Shaping a minibinder against a nuclear transport factor 2 family protein

The starting design is an 86-residue minibinder that lays two helices across the strands and adjoining loops of its target, a nuclear transport factor 2 family protein from the Sinorhizobium/Ensifer group.

Target: MVAVVEQFFAAINDRRIHDVLKAFLCGAVVNDQLTEYEGYDAIAAWLRRDLFDQHASIVAVQHTVRATGVVSMVEMTGDFAGLGLPEPLVLSWYFSIANGSIDQLVILRTAL

Starting design: MSEEEALEEGREIFEKAKSQVSRIIRRLEATSRTEGSMEFIVDLVKQALEVAASQLSPSYRLVYTLREDDETGEVTLVDLRLERVN

Folding the sequences together gives this model.
Amino acid sequence: MVAVVEQFFAAINDRRIHDVLKAFLCGAVVNDQLTEYEGYDAIAAWLRRDLFDQHASIVAVQHTVRATGVVSMVEMTGDFAGLGLPEPLVLSWYFSIANGSIDQLVILRTAL
Amino acid sequence: MSEEEALEEGREIFEKAKSQVSRIIRRLEATSRTEGSMEFIVDLVKQALEVAASQLSPSYRLVYTLREDDETGEVTLVDLRLERVN
Repeated sequence: MVAVVEQFFAAINDRRIHDVLKAFLCGAVVNDQLTEYEGYDAIAAWLRRDLFDQHASIVAVQHTVRATGVVSMVEMTGDFAGLGLPEPLVLSWYFSIANGSIDQLVILRTAL
Repeated sequence: MSEEEALEEGREIFEKAKSQVSRIIRRLEATSRTEGSMEFIVDLVKQALEVAASQLSPSYRLVYTLREDDETGEVTLVDLRLERVN
């Protein structure tokens, strides 16, 4: 499970959008700060708008493995200062993984 | 923005959070459960509700109970509501 997550972050950092999307099951969901993106088209739009266009760079600080998933503590940098957000953003990425693929990803930023 | 619009915005934030957390749990419940699965779900739900709480006026807080069934691995969010702090 950790290898799946590390490959996923590497693909994001390399802007390899095809490899990022392949990590997801068909019909997978990303929930970013309580906003839902369901399926490949919505996830791709989210990747471009909120990560790639913001020049996001991800460093996973810690992984905590659970029976069905991984919780990753992430430090993310990018063009976020103009949005009033701290740098780096400290985020928790909750990966629900089934048979080596992501079926749900939940991203949460706690209060500063 | 009028006071009426500000109050409606707070209610909208709460209902969105309730809906999103419920959908998150439901999707996780569609997979196999173990004791490790319950810990994952509980941690996630608590953090999601903290995010929702951070979006609310300081005059309100979220109140809820998480129930865990060790035999089924099921996690249930019970009695989620807004409560006035003042």

The binder's first helix makes many of the polar contacts, including salt bridges from R23 and R27 to target E36. Its second helix sets F40, L44, A48 and V51 against a largely hydrophobic surface around target Y94, V106 and L108.

All structures here are predictions, and every effect on binding is computed from them rather than measured. Each design is compared with its parent, the best design so far.

Q: Binder L44 rests against target Y94 and V106. Does L44F weaken predicted binding?

A: Yes, greatly. No reliable bound arrangement emerges, so there are no new contacts to inspect. A rigid aromatic ring may be too bulky for the space leucine fills.

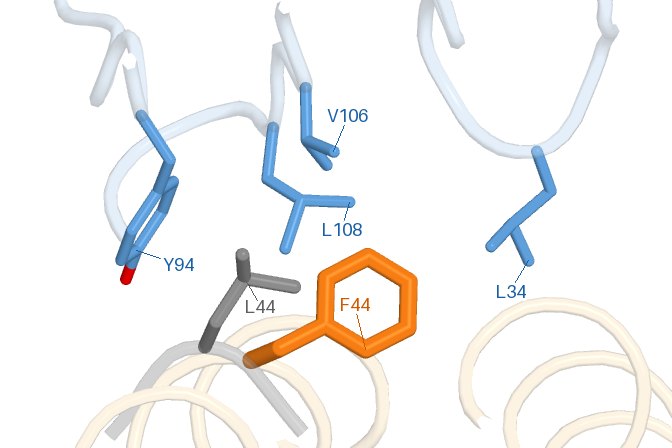
L44F is shown with the old side chain in gray, the new one in orange, and target L34, Y94, V106 and L108 in blue. Throughout, dashed lines are the polar contacts of just the one model drawn; the text goes by what most predictions agree on, which may be fewer bonds.

Q: Binder S32, in the first helix, only grazes target T68. Is predicted binding preserved with S32H?

A: Preserved and improved. Histidine lies against target T68 and hydrogen-bonds to its backbone and to target S96. The longer, polar side chain probably reaches partners that serine cannot. This design becomes the parent.

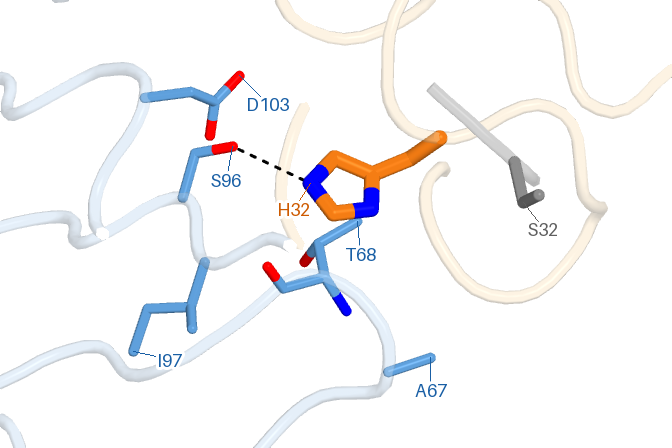
S32H is shown with target A67, T68, S96, I97 and D103.

Q: Binder Q20, in the first helix, hydrogen-bonds to target N31 and leans on L34. Would Q20F bind more weakly than the parent, or more strongly?

A: Much more weakly, the prediction says. The binder cannot be placed with confidence. Phenylalanine adds bulk and cannot replace glutamine's hydrogen bond, and either could be the cause.

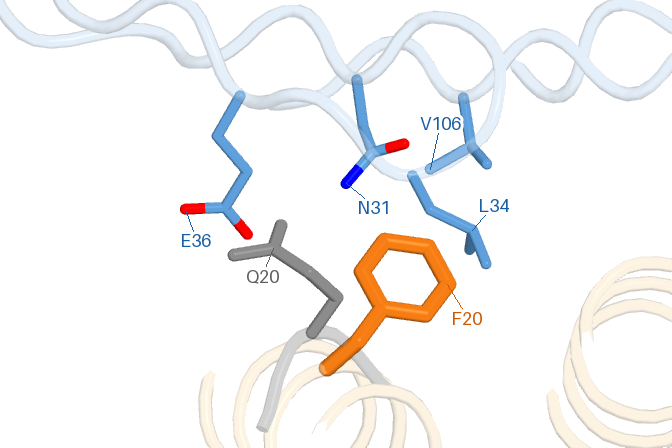
Q20F is shown with target N31, L34, E36 and V106.

Q: Binder R27, in the first helix, touches target V29 and Q104 and forms salt bridges with E36 and E38. Does R27Y make this a weaker binder?

A: Yes, predicted binding falls sharply. Tyrosine meets target D103 and Q104 and hydrogen-bonds to the D103 backbone, but the salt bridges go, as do hydrogen bonds elsewhere. A neutral ring seems a poor substitute for a positive charge beside this acidic patch.

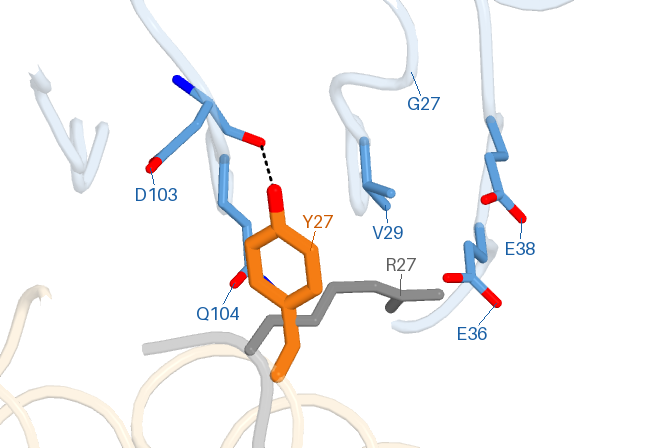
R27Y is shown with target V29, E36, E38, D103 and Q104.

Q: Binder G36, in the loop between the helices, just brushes target A67. Does binding hold up with G36V?

A: No, it is predicted to drop a long way. Valine finds no lasting partner. Other contacts rearrange, with binder Q47 gaining a hydrogen bond to target Y94 and binder K16 losing its bond to target T35. The loop may need a backbone shape that glycine adopts more easily.

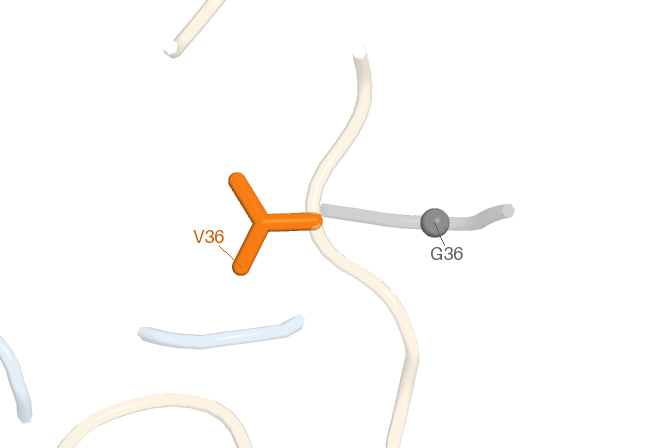
G36V is shown with the old binder laid onto the new pose.

Q: Binder F40, in the second helix, nestles among target R66, T68, V71, Y94 and F95. Would F40I weaken or strengthen binding?

A: It is expected to weaken it severely. Of those partners, isoleucine keeps only target R66. Its shorter, branched side chain apparently cannot span the surface the ring covers.

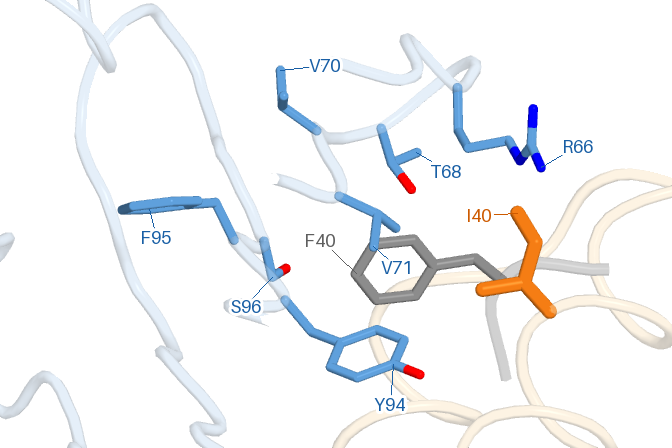
F40I is shown with target R66, T68, V71, Y94 and F95.

Q: Binder A17, in the first helix, makes only glancing contact with target L34. Is A17K a weaker binder than the parent?

A: Yes, far weaker in the model. Lysine still hardly reaches target L34. Binder Q20 moves its hydrogen bond from target N31 to the L34 backbone, and binder K16 lets go of target T35. The larger side chain may disturb its neighbors while adding little itself.

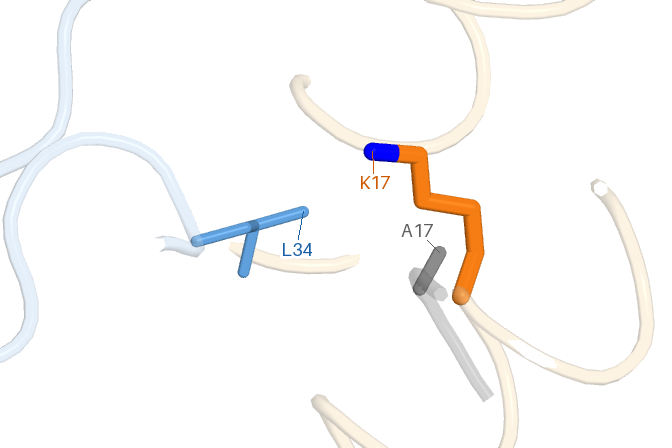
A17K is shown with target L34.

Q: A17I puts a hydrophobic side chain at that same spot on the fringe of target L34. Is binding preserved?

A: No, computed binding is greatly reduced. Isoleucine also only skims target L34, while binder K16 and V51 lose their contacts with target T35 and Q33, respectively. Together, the replacements suggest that this position favors a small residue, though the contacts do not fully explain why.

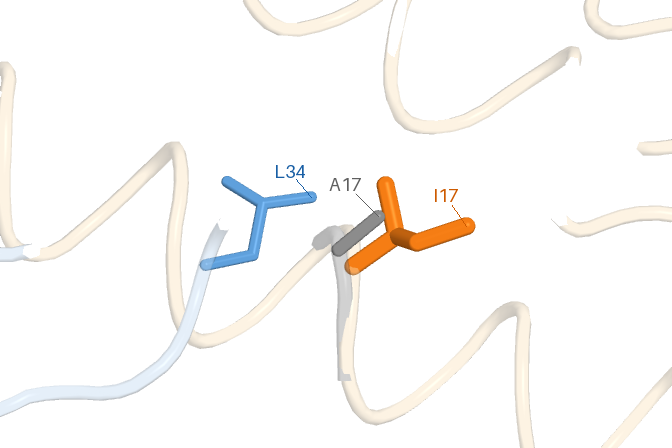
A17I is shown with target L34.

Q: Binder I24, in the first helix, sits against target N31 and V106, and its backbone hydrogen-bonds to target Q104. Would I24Y bind less tightly than the parent, or more?

A: Far less tightly, by prediction. The model gives no trustworthy complex. Tyrosine is plausibly too large for this closely fitted spot.

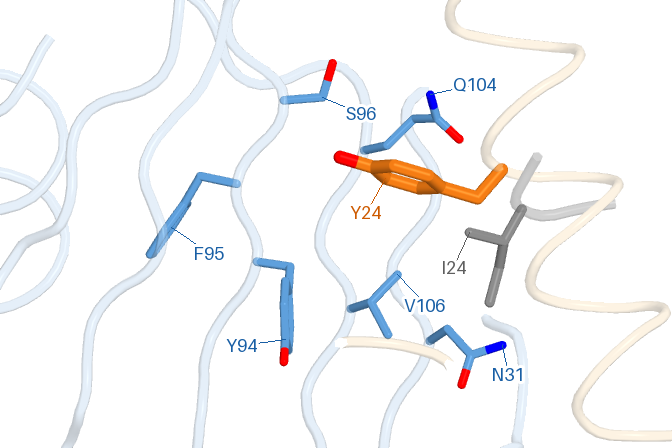
I24Y is shown with target N31, Y94, Q104 and V106.

Q: Binder A48, in the second helix, lies against target L108. Does A48Q cost the design any predicted affinity?

A: Yes, a great deal. The binder's placement becomes uncertain. Alanine probably lets the helix approach the target leucine closely, leaving little room for a longer, polar side chain.

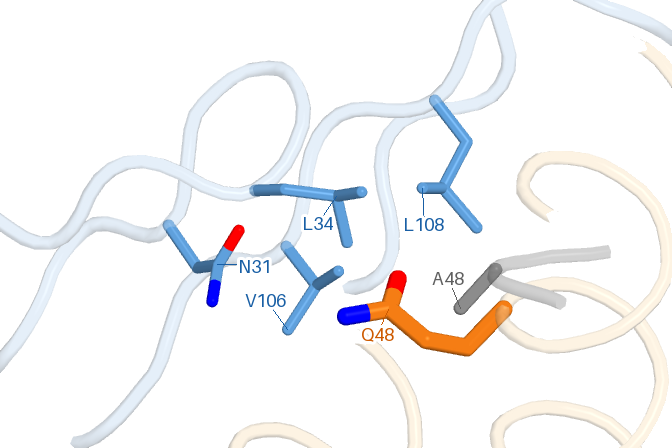
A48Q is shown with target N31, L34, V106 and L108.

Q: Binder E39, in the second helix, runs alongside target R66 and forms a salt bridge with it. Is binding maintained with E39M?

A: No, modelled binding is much reduced. Methionine makes no consistent target contact, and binder H32 loses its hydrogen bond to the target T68 backbone. The charge pair may help hold this end of the binder against the target loop.

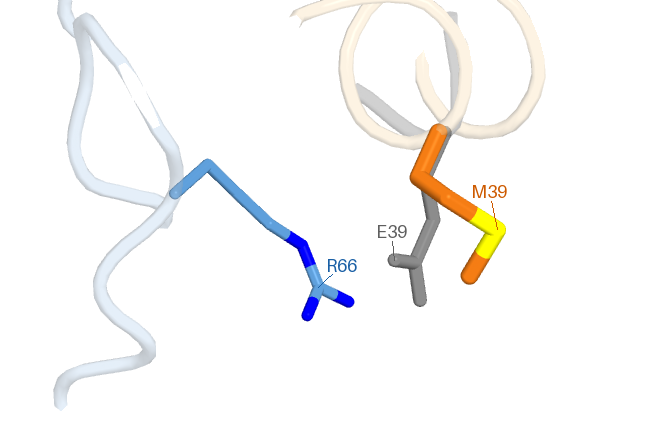
E39M is shown with target R66.

Q: L44M returns to the binder leucine that meets target Y94 and V106. Would binding be weaker or stronger?

A: Weaker, the model suggests. Methionine keeps the same partners, but binder F40 slips from target T68 to G69, and binder H32 loses its bond to the target T68 backbone. The penalty is smaller than with phenylalanine, perhaps because a flexible chain adapts better to a space that suits leucine.

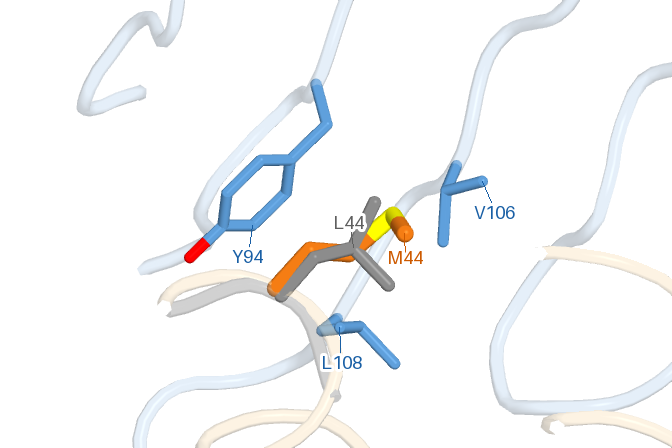
L44M is shown with target Y94, V106 and L108.

Q: Binder H32 touches target T68 and hydrogen-bonds to its backbone and to target S96. Does H32F loosen binding?

A: Yes, the predicted loss is large. The binder shifts, and phenylalanine settles among target R66, G69, V70, V71, Y94 and F95, largely the patch binder F40 occupies in the parent. Unable to make histidine's hydrogen bonds, the ring may pull the binder out of register as it finds hydrophobic partners.

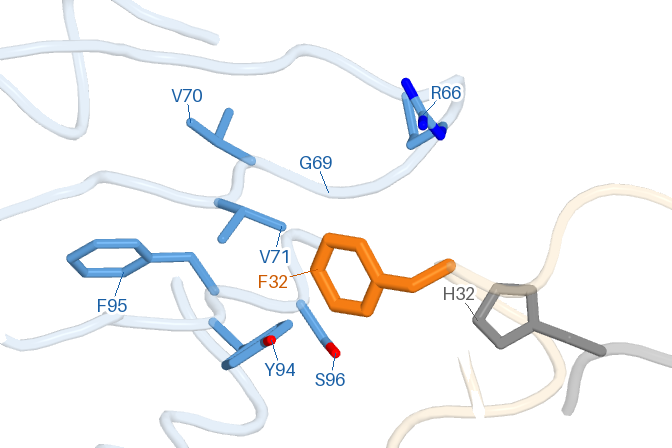
H32F is shown with target R66, V71, Y94 and F95, with the old binder laid onto the new pose.

Q: H32N puts an amide in place of the same histidine, the partner of target T68 and S96. Is binding preserved?

A: No, it is predicted to be reduced. Asparagine still touches target T68 but makes neither of histidine's hydrogen bonds. Taken with H32F, this suggests that the position needs both reach and polarity.

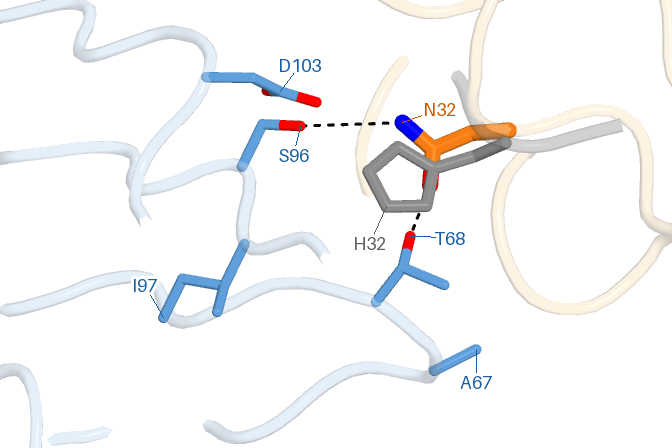
H32N is shown with target A67, T68, S96, I97 and D103.

Q: Binder M38, at the start of the second helix, has no persistent contact with the target. Would M38P bind more weakly than the parent, or more strongly?

A: More strongly, according to the prediction. Proline has no regular target partner either, but the binder's S37 backbone now hydrogen-bonds to target T68, binder Q47 bonds to target Y94, and binder F40 adds contact with target G69. Binder R27 gives up its salt bridge to target E38. Proline often suits the start of a helix, and it may steady the neighboring loop. This design, carrying S32H/M38P, becomes the parent.

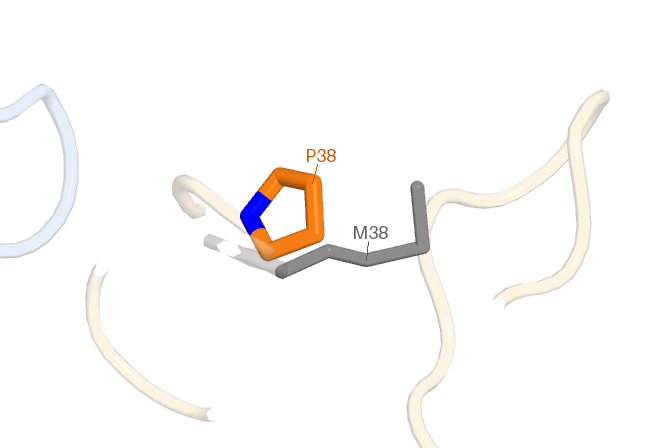
M38P is shown in close-up.

Q: Binder K16, in the first helix, hydrogen-bonds to target T35. Does K16H make a weaker binder?

A: Not weaker, just about equivalent in the prediction. Histidine hydrogen-bonds to the backbone of target L34 instead, which may be an even trade. The parent keeps its lysine.

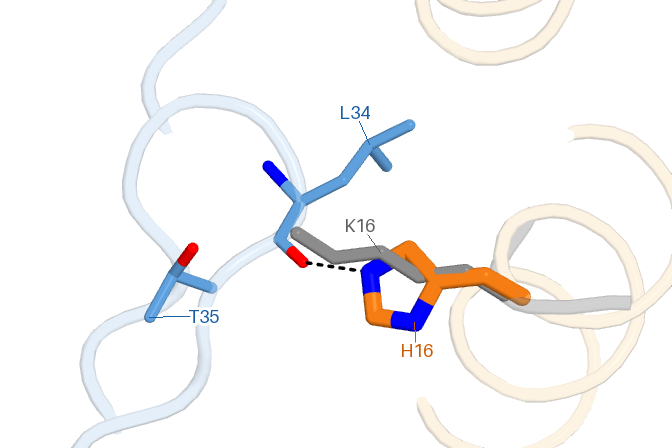
K16H is shown with target L34 and T35.

The best design overall is S32H/M38P. Its interface is modelled with confidence, and it is predicted to bind far better than the starting design.

Final design: MSEEEALEEGREIFEKAKSQVSRIIRRLEATHRTEGSPEFIVDLVKQALEVAASQLSPSYRLVYTLREDDETGEVTLVDLRLERVN

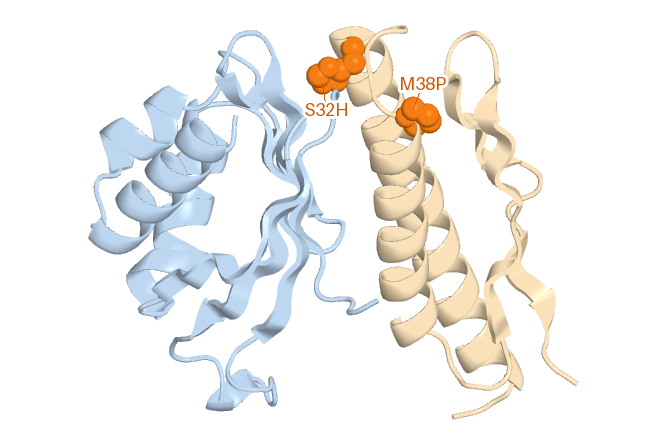
The whole final complex is shown with the target in pale blue, the binder in pale orange, and the S32H/M38P side chains as orange spheres.

The predictions favor a binder that fits the surface around target Y94, V106 and L108 closely. That means an aromatic ring at binder position 40, leucine at 44, isoleucine at 24 and a small residue at 48. Around this core, they favor matched polar groups: binder Q20 for target N31, binder R27 near target E36, and binder H32 for target T68 and S96. Glutamate is preferred over methionine at binder position 39, although its salt bridge to target R66 is not a clear feature of the final complex. Binder position 16 accepts either lysine or histidine.

Binder residues with little or no target contact matter too, with alanine favored at 17, glycine at 36 and proline at 38. The predictions argue against adding bulk at closely fitted positions, replacing the binder's F40 ring with a shorter side chain, and trading a charged or hydrogen-bonding residue for a hydrophobic one where the target offers a polar partner.